# Tuning a minibinder against a sarcosine oxidase subunit

The target is a sarcosine oxidase subunit gamma family protein from Hyphomicrobiales.

Target sequence: MADIALAERRQKQGGRKAAAGNVTLTAASPASRLALRAPEPSLGPLSRALGMTLPTTAKTSATSANRRRHSLWLGPDEWLVIDENGADLVAECATSNSLCSAVDVSHRNVAILVDGVGAAACINAGCPQDLSLETFPAGGCSRTVLGKIEVVLFRTAETAFRVEVWRSFSDYAWDFLEDAARDS

Starting binder: MTLEERVAAALREVNGDNGESPRAARRALRRALREILGEGRDARRAINRSVPVFLELYDELSKPVRRAFFRYVVPRTDGPNRRRLHRAAFAD

Co-folded model of the target and the binder:
Amino acid sequence: MADIALAERRQKQGGRKAAAGNVTLTAASPASRLALRAPEPSLGPLSRALGMTLPTTAKTSATSANRRRHSLWLGPDEWLVIDENGADLVAECATSNSLCSAVDVSHRNVAILVDGVGAAACINAGCPQDLSLETFPAGGCSRTVLGKIEVVLFRTAETAFRVEVWRSFSDYAWDFLEDAARDS
Amino acid sequence: MTLEERVAAALREVNGDNGESPRAARRALRRALREILGEGRDARRAINRSVPVFLELYDELSKPVRRAFFRYVVPRTDGPNRRRLHRAAFAD
């Protein structure tokens, strides 16, 4: 009981912060994360089980009504589901009784939040993707690169991004983005 | 002078004058490139013409100047030039 409540409060505090050049970097609070692969017939049952649509248009995302859960399209049969409240996403998928590969990757990844009018430019210092709002609107997502590493990039608002990275690369990603923000 | 010659001259001048300071290089190069290439959508063609010039000079430019140019042009470069810029900056 008390341990769960304490963990939830820590999730909301966020972590490390830095600010430079109209950009704020924040280490995101812990979240649960699901690497999901599923065939087309499973998408309806899985969407109902997860309480949200699994998007089928490339580079798009869906967000739950409470805005704390996001499903990011990564490929024709692949999604990353992120729950900022820490729900047991594997258990939820199991209730669909549908064919899928549902792997908990909550501890494999961390995220860096990049916010401010300079956010897209900061990310473009190491990401060759066109990040104009016309091409990559809010809700847009992509498996891409930042410098030398692979990331999942998620635009959460006009000037806000979530950069998902493997935990082992978190120092590289942070140092890269902080350096890029300082150079702005 | 051609656009390409103006860009090369600006890169060399900023490299010589401000090449050791990231903030100074960015400020100086942004000013020069805005004048030569312009800003916004109307500058896209000129910006894409400037990328090969930058890549030819790459090895003689300091890291601050390389970063300053990259950041100025990448939002408005086409896909092939974006990939060339990324390879130059991060292949090693």
């Amino acid at each position: 009981m008390a341990d769960i409540a304490l963990a939830e409060r820590r999730q909301k505090q966020g972590g490390r912060k830095a600010a430079a050049g109209n950009v704020t970097l924040t280490a995101a609070s812990p979240a649960s994360r699901l690497a999901l692969r599923a065939p087309e017939p499973s998408l309806g049952p899985l969407s109902r089980a997860l309480g949200m649509t699994l998007p089928t248009t490339a580079k798009t995302s869906a967000t739950s009504a409470n805005r704390r859960r996001h499903s990011l399209w990564l490929g024709p049969d692949e999604w990353l589901v992120i729950d900022e409240n820490g729900a047991d996403l594997v258990a939820e998928c199991a209730t669909s009784n549908s064919l899928c590969s549902a792997v908990d990757v909550s501890h494999r990844n961390v995220a860096i939040l990049v916010d401010g009018v300079g956010a897209a430019a900061c990310i473009n210092a190491g990401c060759p993707q066109d990040l104009s709002l016309e091409t990559f609107p809010a809700g847009g997502c992509s498996r891409t690169v930042l410098g030398k590493i692979e990331v999942v990039l998620f635009r959460t608002a006009e000037t806000a991004f979530r950069v998902e990275v493997w935990r082992s690369f978190s120092d590289y990603a942070w140092d890269f983005l902080e350096d890029a923000a300082r150079d702005s | 002078m051609t656009l390409e010659e103006r860009v090369a001259a600006a890169l060399r001048e900023v490299n010589g004058d401000n090449g050791e300071s990231p903030r100074a290089a960015r400020r100086a190069l942004r000013r020069a490139l805005r004048e030569i290439l312009g800003e916004g959508r109307d500058a896209r063609r000129a910006i894409n013409r400037s990328v090969p010039v930058f890549l030819e000079l790459y090895d003689e430019l300091s890291k601050p100047v390389r970063r300053a140019f990259f950041r100025y042009v990448v939002p408005r470069t086409d896909g092939p030039n974006r990939r060339r810029l990324h390879r130059a900056a991060f292949a090693d």

All structures and binding outcomes here are computed predictions, not measurements.

## Binder helices 4 and 5

Design 1 changes the starting binder, our first reference: N to P at position 18, R to Y at 67, R to F at 82 and H to Q at 86. N18 has no steady target contact. In helix 4, R67 forms salt bridges with target D179 and D183. In helix 5, R82 pairs with target D130, and H86 hydrogen-bonds to the backbone of target G147. Would these swaps improve our binder?

Prediction: No, a setback. No reliable binding arrangement emerges, possibly because aromatic rings cannot replace the arginines' charge pairing. The reference stays, as it does after any loss.

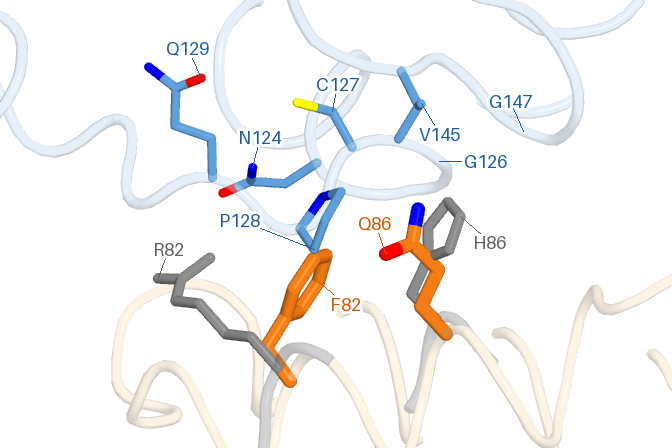
R to F at 82 and H to Q at 86, overlaid on the reference pose near target P128 and G147, with old side chains gray, new ones orange and target residues blue. In every panel, a dashed line is a polar contact in that particular model; a bond that most other predictions lack is treated as absent in the text.

Design 2 swaps R to Y at position 67, F to H at 70, V to S at 74 and R to V at 82. In helix 4, F70 rests against target A125 and V74 against target N124. Is this bad news for binding?

Prediction: Yes, binding suffers. The new contacts are uncertain, but making hydrophobic side chains polar while removing salt bridges plausibly weakens both kinds of grip.

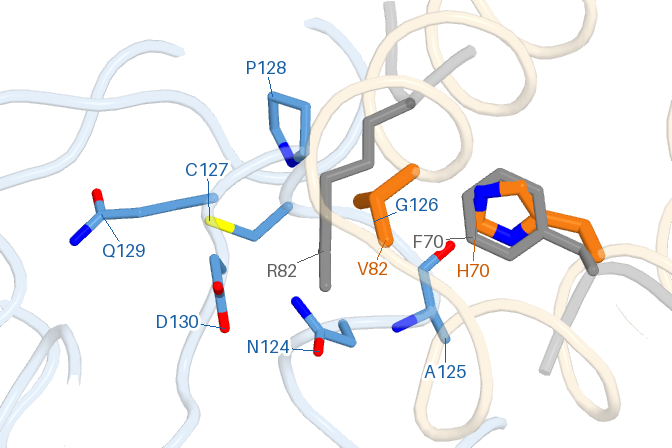
R to V at 82 and F to H at 70, near target A125, P128 and D130.

Design 3 swaps F to W at position 70, R to K at 71, R to H at 82 and F to D at 90. R71 touches target A125 and hydrogen-bonds to the backbone of target A180. F90, in helix 5, lies against target G126, G147 and F176. How well does this version bind?

Prediction: Probably less well than before. Its placement is unresolved. One suspect is the aspartate, since a charge is costly to bury where a phenyl ring sat.

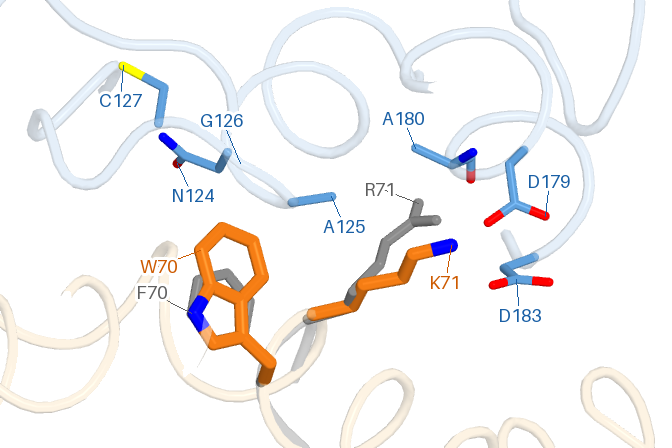
R to K at 71 and F to W at 70, overlaid near target A125, A180 and D183.

Design 4 swaps R to Y at position 67, D to N at 78, R to L at 82 and F to Y at 90. Of the old residues, only D78, in a loop, lacks a steady target contact. Gain, loss or neutral?

Prediction: Loss. No clear fit emerges. The swaps at 78 and 90 are chemically modest, so losing the arginines that face target aspartates may matter more.

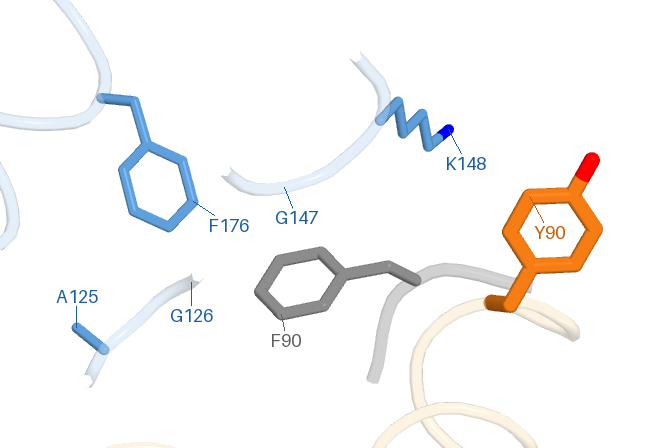
F to Y at 90, overlaid near target G126, G147 and F176.

## Around target P128 and D183

Design 5 swaps R to K at position 26, F to Y at 70, R to H at 82 and H to N at 86. R26, in helix 2, hydrogen-bonds to the backbone of target D183 and touches target S184. H86 sits against target P128 and V145. Would this improve on the reference?

Prediction: No, a setback. The binding geometry is uncertain. Histidine is shorter than arginine and usually neutral, so it may partner target D130 poorly.

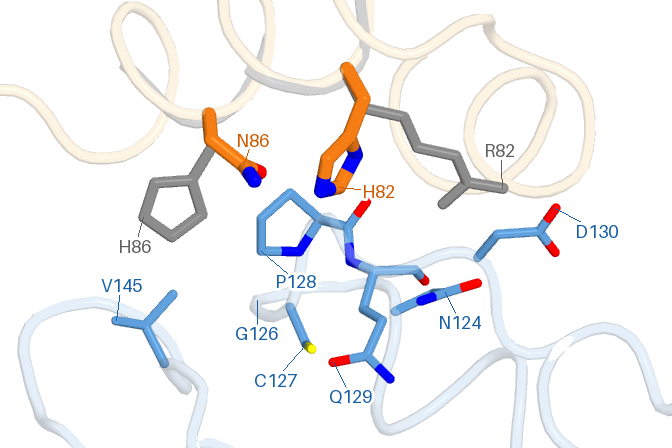
R to H at 82 and H to N at 86, overlaid near target P128, D130 and V145.

Design 6 swaps R to N at position 26 and R to G at 82. Besides its salt bridge, R82 runs along target P128 through D130 and hydrogen-bonds to that proline's backbone. Does binding pay a price?

Prediction: Yes, binding suffers. The binder cannot be placed reliably. Glycine offers no side chain to the target loop and tends to loosen helices, though the shorter residue at 26 could contribute too.

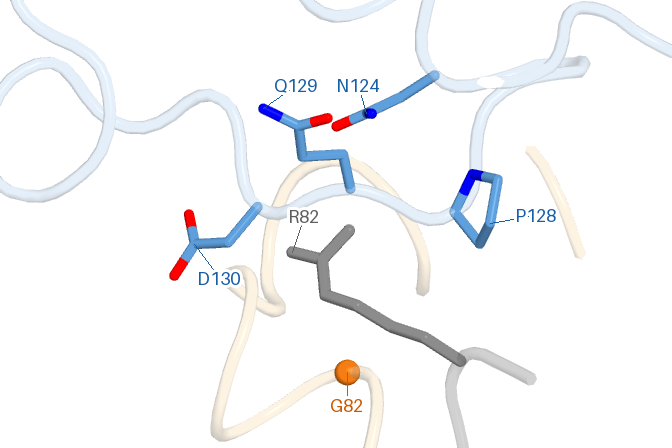
R to G at 82, overlaid near target P128, Q129 and D130.

Design 7 swaps F to I at position 70, beside target A125, and R to K at 82, beside target D130. How well does it bind?

Prediction: Probably less well than before. Its contacts are unresolved. Keeping hydrophobicity and charge is apparently not enough: the flat ring, arginine's broad hydrogen-bonding tip, or both may matter.

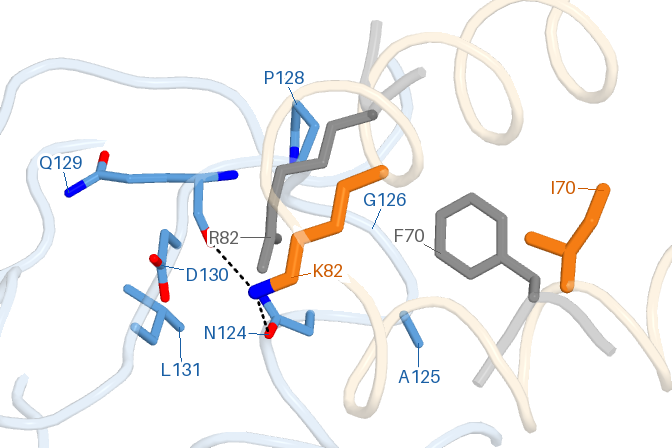
R to K at 82 and F to I at 70, near target A125, P128 and D130.

Design 8 swaps P to G at position 22, R to F at 82, H to R at 86 and F to Y at 90. P22, in helix 2, grazes target D183, while the others meet the target around P128 and G147. Is it a gain, a loss or neutral?

Prediction: Loss. No dependable complex appears. Any benefit from a positive charge at 86 seems too small to offset rewriting the contact face of helix 5.

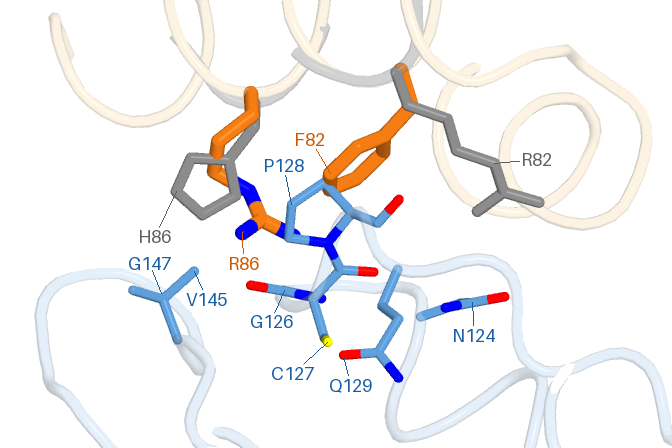
R to F at 82 and H to R at 86, overlaid near target P128, V145 and G147.

## The rim and the helices behind it

Design 9 swaps A to V at position 10, P to A at 22, L to A at 37 and R to A at 45. These lie in helices 1 to 3, with no lasting target contact beyond P22's light touch on target D183. Would this make a better binder?

Prediction: Yes, an improvement. None of the new residues holds steadily to the target. Elsewhere, binder R71 gains packing against target A180, and binder D92 loses its backbone hydrogen bond to target K148. These shifts do not clearly explain the gain. Alanine may steady helix 2 better than proline, but no swap is isolated. All four carry forward into the new reference.

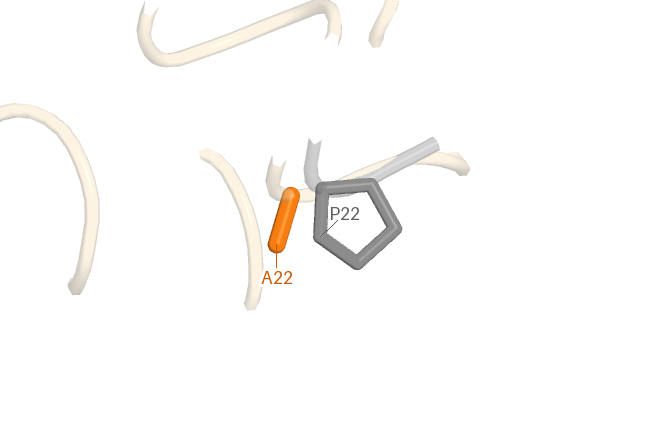
P to A at 22, with the old binder laid onto the new pose and no target residue close enough to draw.

Design 10 swaps N to R at position 18, in helix 1, and N to E at 81, in helix 5. Neither asparagine has a steady target contact. Is this bad news for binding?

Prediction: Yes, binding suffers badly. There are no trustworthy contacts to explain it. Glutamate next to binder R82 might disturb that arginine's approach to the acidic target D130.

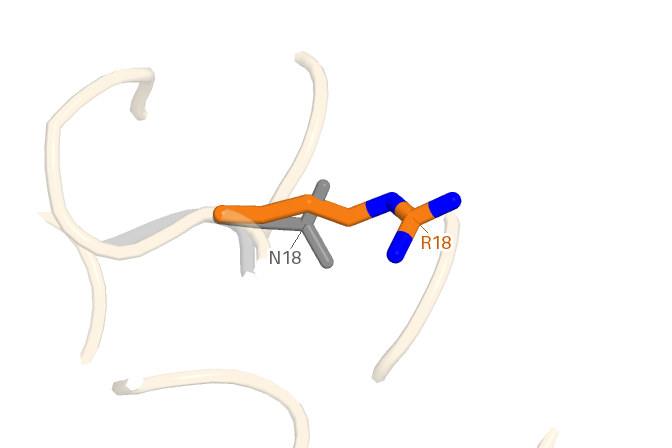
N to R at 18, overlaid on the reference pose, with no target residue close enough to draw.

## The surface around target G126 and F176

Design 11 swaps R to K at position 23, R to I at 71, P to N at 75 and F to T at 90. R23 brushes target D183, and loop residue P75 brushes target N124. In this reference, R71 also forms a salt bridge with target D183, and F90 also touches target K148. How well does the variant bind?

Prediction: Probably far less well than before. Its position is unclear. Isoleucine cannot reproduce arginine's polar bonds, and threonine covers less surface than phenylalanine, so either could be costly.

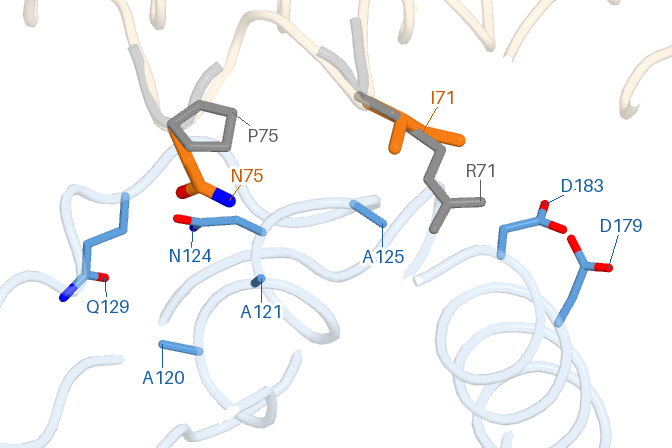
R to I at 71 and P to N at 75, overlaid near target N124, A125 and D183.

Design 12 swaps F to Y at position 90, against target F176, and D to G at 92, the binder's tail end, which grazes target K148. Gain, loss or neutral?

Prediction: A large loss. No convincing fit emerges. Tyrosine's hydroxyl may lack room or a bonding partner, or the tail's acidic side chain may matter more than its light contact suggests.

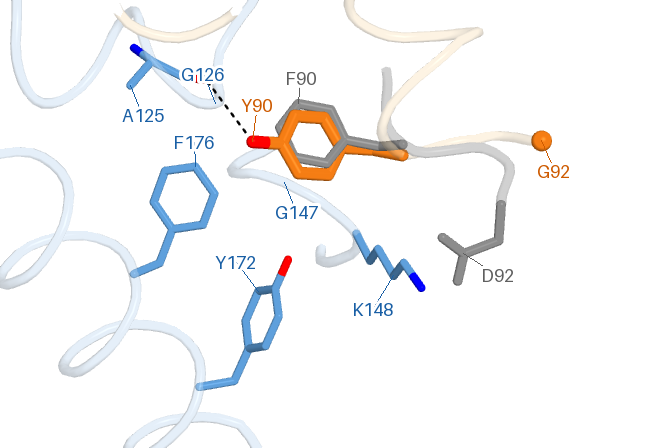
F to Y at 90 and D to G at 92, near target G147, K148 and F176.

Design 13 swaps F to K at position 70, R to E at 71, H to R at 86 and D to T at 92. F70 and R71 lean on target A125, and H86 now hydrogen-bonds to the target backbone at G126 and G147. Would this improve on the reference?

Prediction: No, a major setback. The new contacts are unknown, but E71 could repel target D183, and K70 brings charge to a hydrophobic contact.

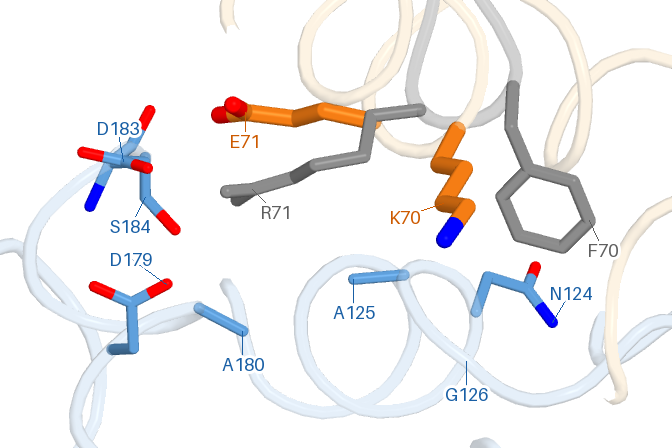
R to E at 71 and F to K at 70, overlaid near target A125, D179 and D183.

Design 14 swaps R to N at position 82, which lies against target P128 and D130, and F to W at 90, against target G126 and G147. Does that spell trouble?

Prediction: Yes, binding suffers greatly. The arrangement is unresolved. Asparagine may be too short to follow the target loop, and tryptophan too bulky for the phenylalanine site.

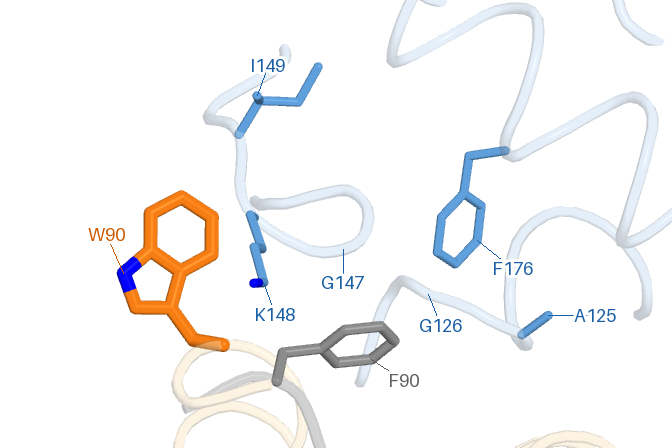
F to W at 90, near target G126, G147 and F176.

Design 15 swaps R to Q at position 23, R to P at 26, R to P at 83 and F to A at 90. R23 and R26 meet target D183, R83 skims target P128, and F90 rests on target F176. How does binding fare?

Prediction: Probably far worse than before. No reliable placement is found. Prolines can disrupt helices 2 and 5, and alanine likely leaves the ring's site unfilled.

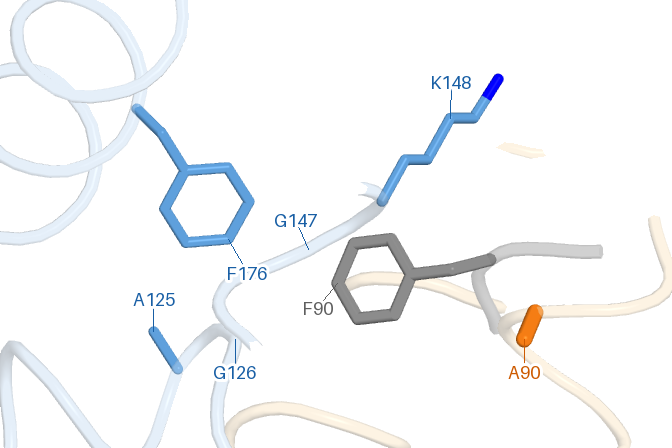
F to A at 90, overlaid near target G126, G147 and F176.

Design 16 swaps Y to R at position 72, R to F at 82, H to Q at 86 and F to Y at 90. Y72, in helix 4, has no steady target contact, while the others span target P128, V145 and F176. Should we call it a gain, a loss or neutral?

Prediction: A large loss. With the geometry uncertain, a plausible cause is replacing the main contact residues of helix 5 together.

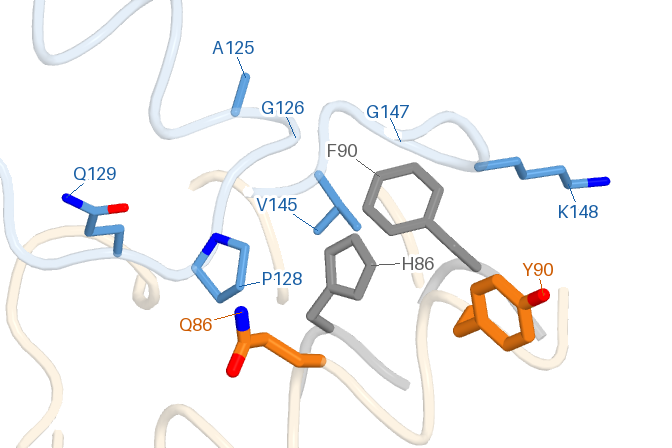
H to Q at 86 and F to Y at 90, overlaid near target G126, P128 and G147.

Design 17 swaps F to Q at position 90 and D to Q at 92. Both old residues touch target K148, D92 only lightly. Would the glutamines improve our binder?

Prediction: No, a major setback. Their contacts cannot be pinned down. Flexible, polar glutamine is probably a poor substitute for a flat ring lying against the target's glycines.

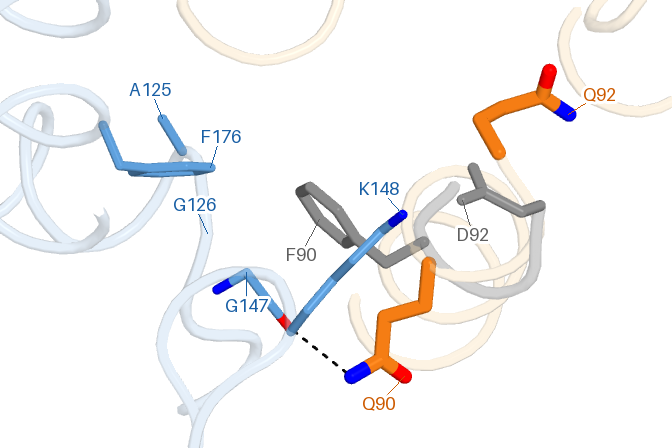
F to Q at 90 and D to Q at 92, near target G126, K148 and F176.

## Binder helices 1 and 3

Design 18 swaps N to R at position 18 and S to A at 50, in helix 3. Neither old residue steadily touches the target. Is this bad news for binding?

Prediction: No, good news: binding rises sharply, and both swaps join the reference. Neither new residue makes a steady target contact. Binder R26 gains a salt bridge with target D183, while binder K63 and R67 come near the like-charged target K148, so the contacts explain the gain only partly. Alanine may stabilize helix 3. Design 10 also carries R18, which suggests that E81 hurts there, A50 helps here, or both.

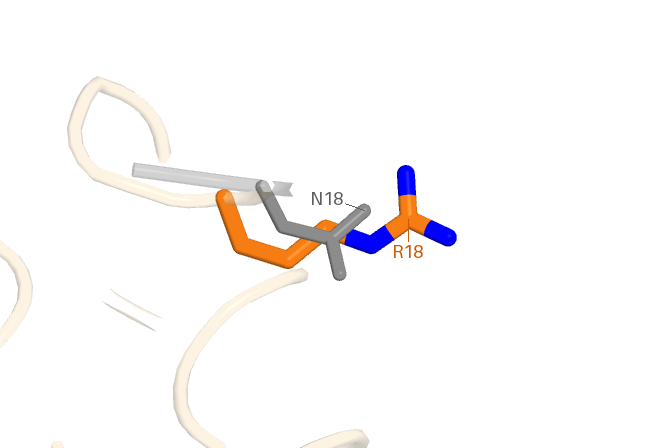
N to R at 18, with no target residue close enough to draw.

## What this target wants

Design 18 is the best overall, with a confidently modelled interface and far better predicted binding than the start. It combines the swaps of designs 9 and 18.

Final binder: MTLEERVAAVLREVNGDRGESARAARRALRRALREIAGEGRDARAAINRAVPVFLELYDELSKPVRRAFFRYVVPRTDGPNRRRLHRAAFAD

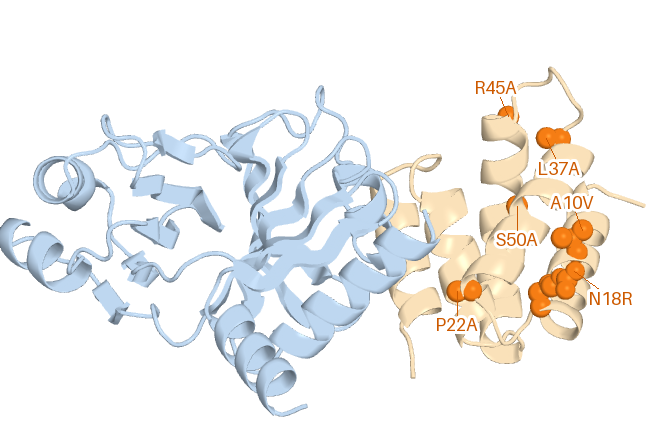
The whole final complex, with the target pale blue, the binder pale orange and side chains that differ from the start as orange spheres.

The predictions favor hydrophobic packing at the center: binder F70 along target A125 to P128, binder V74 on target P128, and binder F90 against target G126, G147 and F176. They also favor histidine at 86, which both packs and hydrogen-bonds to the target backbone.

Around that center, they favor arginines facing target aspartates, with binder R23, R26 and R71 at D183 and binder R82 beside D130. The binder's acidic D92 pairs with target K148.

The predictions argue against replacing R82 or F90, even with similar residues. Every design that does so loses ground, though always with other swaps present. Charge at 70, an acid at 71 or 81, and new prolines in the contact helices also look risky. Both predicted gains come from keeping the main contact residues and adjusting the helices around them.